Our target is a molecular chaperone from Providencia, possibly just one domain of it. The site we care about consists mostly of beta strands, with loops around them.

Here is the target: MCPPPVTKIAANDGAQLQIRFIGDKLPTNKESVFYLNVLDIAPKPKQINSANMLQFAIQTRIKVFYRPIALINKPDDLINNIKFHLAKDGIIVNNPTPYFLSIANIYLANNESRSITKSSMIAPFSSQIFPSTAVINHGENITMIYIDDTGKQIQYQTKL

And here is our starting design, a 63-residue minibinder: MTRRRARTVTVTTAGGATLTFELDPDDDLLRLRAHNTSPDDRDLQVEVRDEDGRLVPVRIERA

Every structure and outcome we discuss is a model's prediction, and none is a laboratory measurement. Edits are always to the binder, and each mutant is made from the best design so far, which we'll call the incumbent.

## Mutant 1: A14K+Q45F

We begin with A14K+Q45F, in a loop and strand 5 respectively. The model cannot place the starting design reliably, so we don't know what the old residues touch. In the prediction, the pair seems inconsequential for binding. The placement stays uncertain, and we keep the starting design.

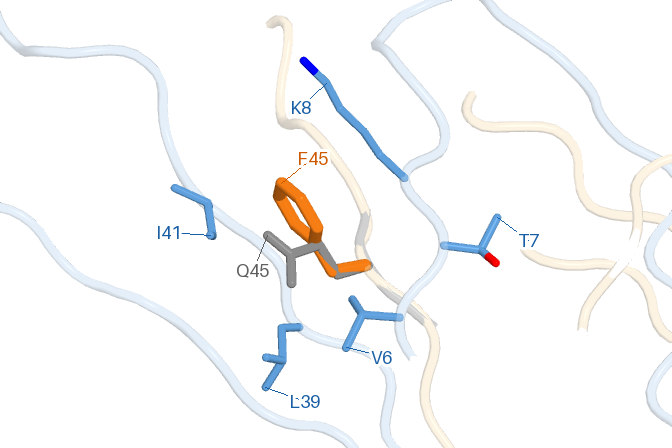
Q45F, with the old side chain in gray, the new one in orange, and target residues V6, T7, K8, L39 and I41 in blue. Dashes in these pictures mark polar contacts in a single prediction; the text goes by what most predictions agree on, which may be fewer bonds.

## Mutant 2: L30F+V46K

L30F+V46K enlarges a leucine in strand 4 and puts a charge in strand 5, again with the original contacts unknown. Against the incumbent, this is predicted to make a poorer binder, so we drop it. Without a reliable pose, we can't say which edit is responsible, or why.

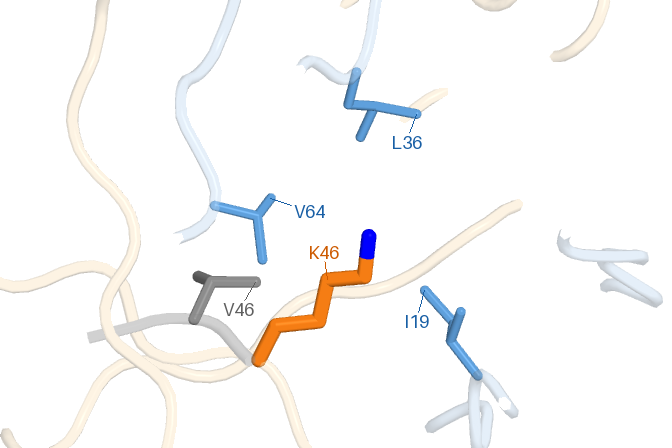
V46K near target I19, L36 and V64, with the old binder laid onto the new pose.

## Mutant 3: R4L

R4L replaces a loop arginine, whose partners are unknown, with a hydrophobic residue. From what the model says, it likely has no effect on binding. The binder still finds no definite position, and the incumbent stays.

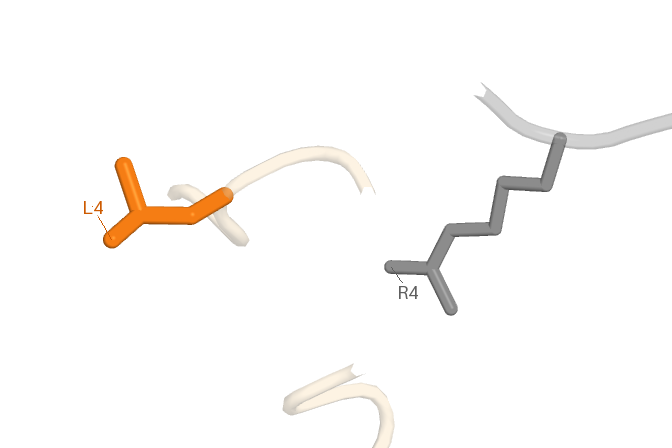
R4L, with the old binder overlaid on the new pose and no target residue close enough to draw.

## Mutant 4: Q45A

Back in strand 5, still without known contacts, Q45A trims glutamine to a methyl group. Predicted affinity is maintained, and we keep the glutamine. So neither a large ring nor a small side chain here settles the pose.

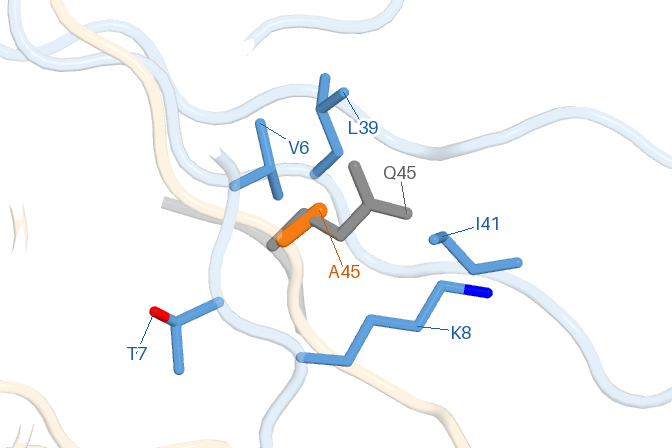
Q45A beside target V6, T7, K8, L39 and I41.

## Mutant 5: D41G

D41G removes an acidic side chain from a loop we can't yet locate on the target. It leaves the modelled hold as it was. Glycine generally adds flexibility, but we have no dependable contacts to interpret, and the aspartate stays.

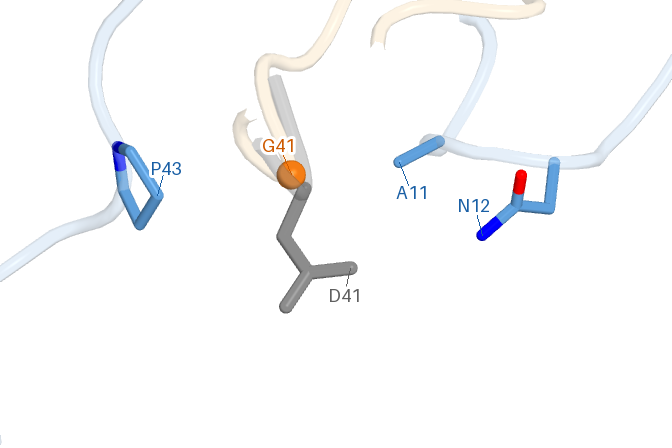
D41G near target A11, N12 and P43.

## Mutant 6: R62I

Now to strand 6, where R62I swaps an arginine with no established partner for a branched hydrophobic residue. Relative to the incumbent, predicted binding improves, and we adopt the edit. We now have a pose to read, with binder I62 resting against target T7. That contact may help seat the strand, though we have no earlier pose for comparison.

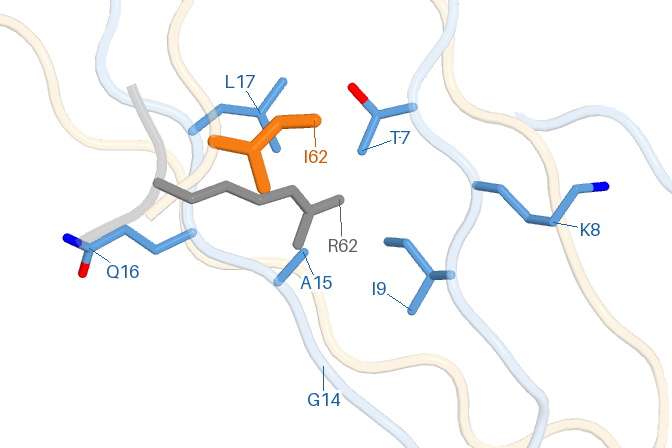
R62I among target T7, K8, I9, Q16 and L17.

## Mutant 7: A17L+D27R

A17L+D27R changes a strand 3 alanine that grazes target D40 and a loop aspartate that grazes target Y66. Placed in the incumbent, the pair seems favorable to modelled binding, and both edits go forward.

Binder L17 now packs against target D40, while R27 has no lasting partner. Elsewhere, binder N36 gains packing with target A10, and binder R3, L44 and V46 lose contacts. Leucine's longer reach may help, but we can't divide the credit.

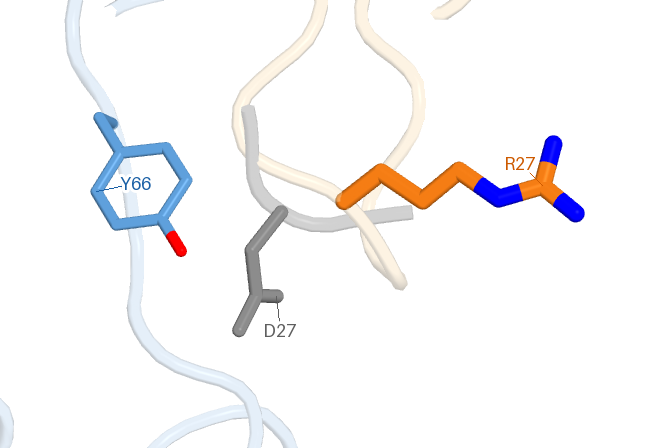
D27R beside target Y66.

## Mutant 8: A14K+L30E

Next is A14K+L30E. The loop alanine only brushes target I58. The leucine, in strand 4, makes a backbone hydrogen bond with target I19 and lies against target I19 and L36. Against the incumbent, the pair is predicted to give a far poorer binder, and we discard it.

Binder K14 reaches target I58, while E30 keeps the backbone bond but loses the packing. The likely cost is a carboxylate facing hydrophobic side chains, although L30E is never tested alone.

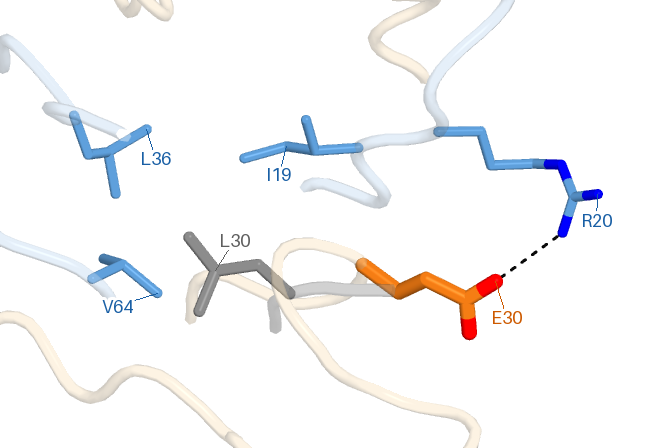
L30E with target I19, R20, L36 and V64.

## Mutant 9: L19Q

L19Q puts a polar side chain in strand 3, where leucine touches target V38. The model suggests that binding is likely unaffected, so leucine stays. Glutamine still meets V38, and new packing against target I58 and T60 may offset a contact lost at target Q16.

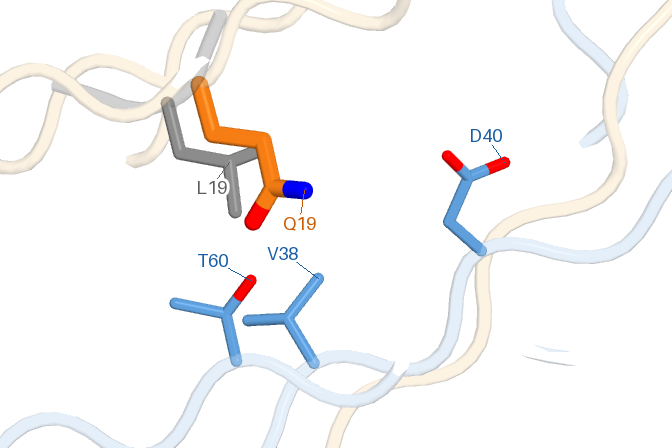
L19Q near target V38, D40 and T60.

## Mutant 10: R49L

R49L alters a strand 5 residue whose backbone hydrogen-bonds to that of target Y35. Computed affinity holds steady, and we keep the incumbent. Leucine makes the same bond, which suggests the side chain matters little here.

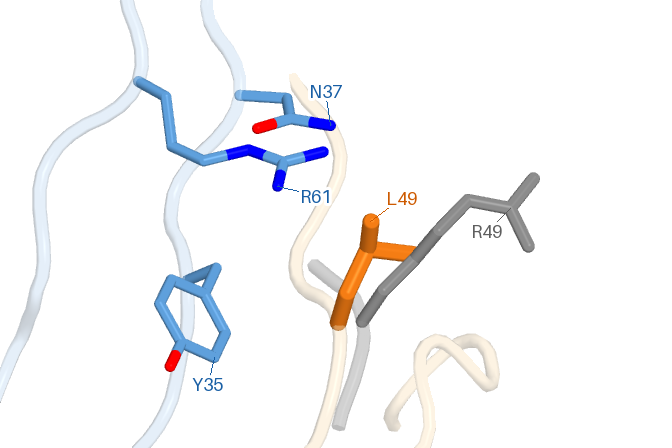
R49L beside target Y35, N37 and R61.

## Mutant 11: M1R

At the start of strand 1, M1R replaces a methionine with no consistent target contact. It leaves the predicted grip unchanged, and we don't take it forward. Arginine finds no regular partner either, which probably explains the result.

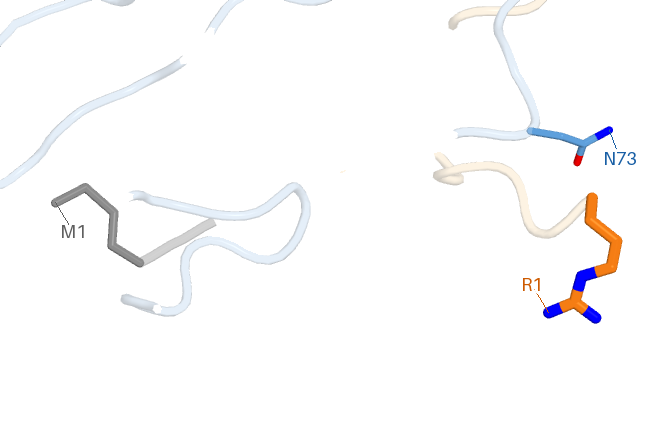
M1R near target N73, with the old binder superimposed on the new pose.

## Mutant 12: T2I

One residue along, T2I replaces a threonine that also lacks a stable contact. Here, predicted binding improves on the incumbent, so the edit stays.

Binder I2 packs against target F21 and V64, and its neighbors M1 and R3 gain backbone hydrogen bonds to target R67 and F65, respectively. We can infer that a hydrophobic anchor holds strand 1 where it can pair with the target.

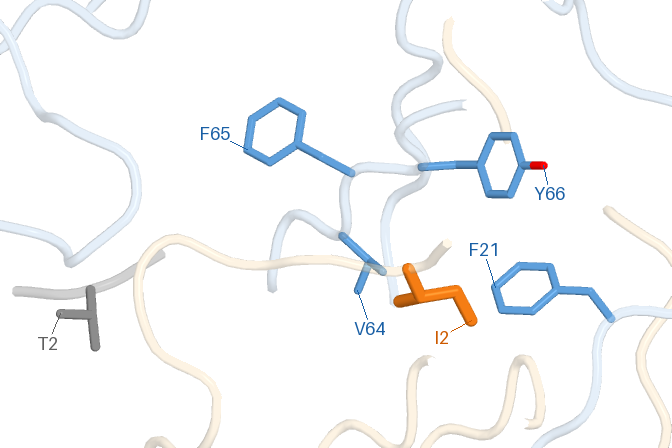
T2I with target F21, V64, F65 and Y66, the old binder laid onto the new pose.

## Mutant 13: L32V

L32V shortens a strand 4 leucine that touches target V38 and pairs through its backbone with target L17. In the model, this seems unfavorable to binding, and we retain leucine.

Valine preserves the backbone bond but loses the packing, probably because it is too short. Strand 1 also loses its new backbone bonds, so the cost may extend beyond this position.

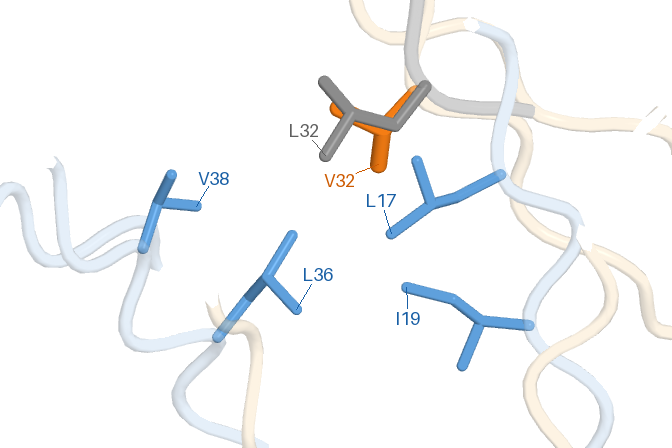
L32V among target L17, I19, L36 and V38.

## Mutant 14: D43Q

D43Q neutralizes a strand 5 aspartate that forms a salt bridge with target K8, touches target V6 and bonds to the backbone of target I41. We get a binder predicted to be about as good as the incumbent, which stays.

Glutamine keeps the V6 contact and backbone bond and adds packing against I41. Meanwhile, binder D41 takes over the salt bridge, plausibly compensating for its loss.

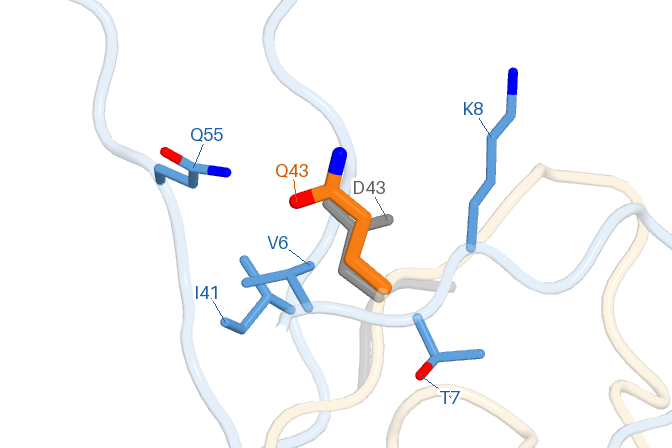
D43Q near target V6, K8 and I41.

## Mutant 15: R5H+T13R

Consider R5H+T13R. The loop arginine lies against target I147 and G151, with a backbone bond to the latter. The threonine, in strand 2, touches and hydrogen-bonds to target D40. From what the model says, the pair likely makes no difference to binding, and neither edit is kept.

Binder H5 hydrogen-bonds to target R67 and touches target I72, while R13 has no persistent contact. Strand 1 loses backbone bonds as strand 5 gains contacts, so the changes may cancel.

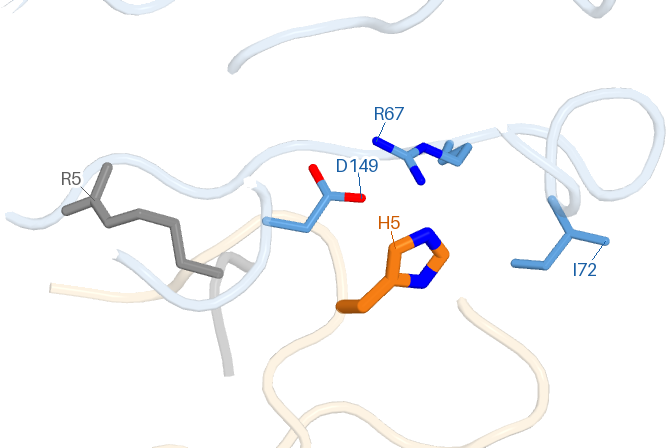
R5H with target R67, I72 and D149, the old binder overlaid on the new pose.

## Mutant 16: R27N+D50L

R27N+D50L changes two loop residues: an arginine that skims target R20 and an aspartate that rests on target F34. This mutant's predicted affinity decreases, and we set it aside.

Binder N27 still only skims R20, while L50 leaves F34 and scarcely reaches target V33 and Y35. Despite gains elsewhere, binder R3 loses target F65 and binder L32 loses target V38. These losses may explain the drop, but we can't blame either edit alone.

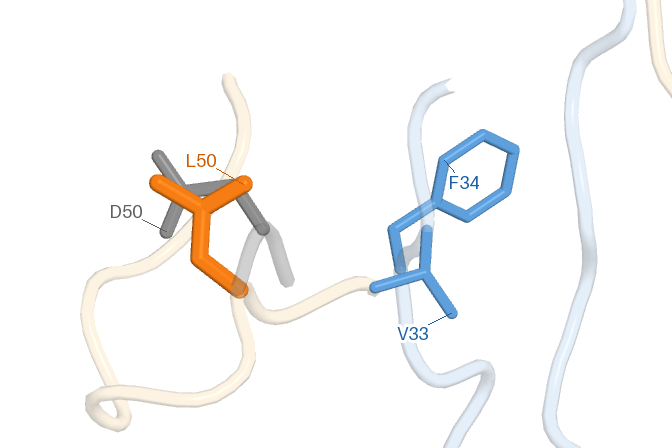
D50L beside target V33 and F34.

## Mutant 17: L29Y+I62R

L29Y+I62R changes a loop leucine lying against target Q18 and R20, and restores arginine in strand 6, where isoleucine by now only brushes target T7, Q16 and L17. The pair leaves the predicted hold tighter than the incumbent's, and we keep both.

Binder Y29 retains the packing and adds a hydrogen bond to target Q18. Binder R62 packs against target T7 and L17 and hydrogen-bonds to the backbone of target K8 and G14. Remember that removing this arginine helped earlier. Perhaps it is useful only once the binder is seated, or perhaps tyrosine supplies the gain.

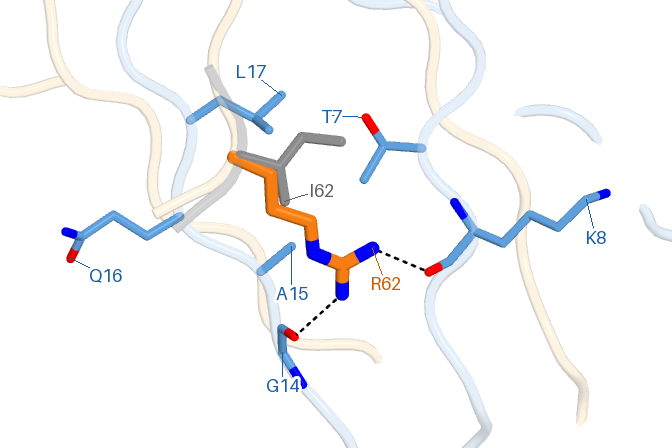
I62R among target T7, K8, G14, Q16 and L17.

## The design and its lessons

That mutant is our overall best: MIRRRARTVTVTTAGGLTLTFELDPDRDYLRLRAHNTSPDDRDLQVEVRDEDGRLVPVRIERA

It differs from the start by T2I+A17L+D27R+L29Y, has a confidently modelled interface, and is predicted to bind far better.

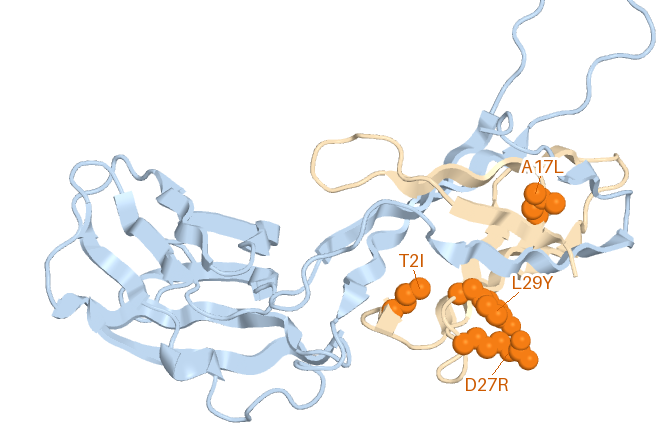
The whole final complex, with the target pale blue, the binder pale orange, and side chains that differ from the start as orange spheres.

So what does this target want? The predictions favor strands that pair with its backbone: binder strand 1 along target F65 and R67, strand 4 along target A15 to I19, strand 5 along target Y35 to I41, and strand 6 along target Q18 to R20.

They also favor hydrophobic side chains with enough reach: binder I2 against target F21 and V64, binder L30 against target I19 and L36, and binder L32 against target V38. Around these, the favored design has leucine at binder position 17 and hydrogen-bonding side chains at 29 and 62, though those edits succeed only as members of pairs. Binder positions 19, 43 and 49 tolerate the substitutions we've seen.

Finally, the predictions argue against shortening binder L32. Less certainly, since the edits come paired, they warn against a charge or an aromatic ring at binder position 30, lysine at 46 and leucine at 50.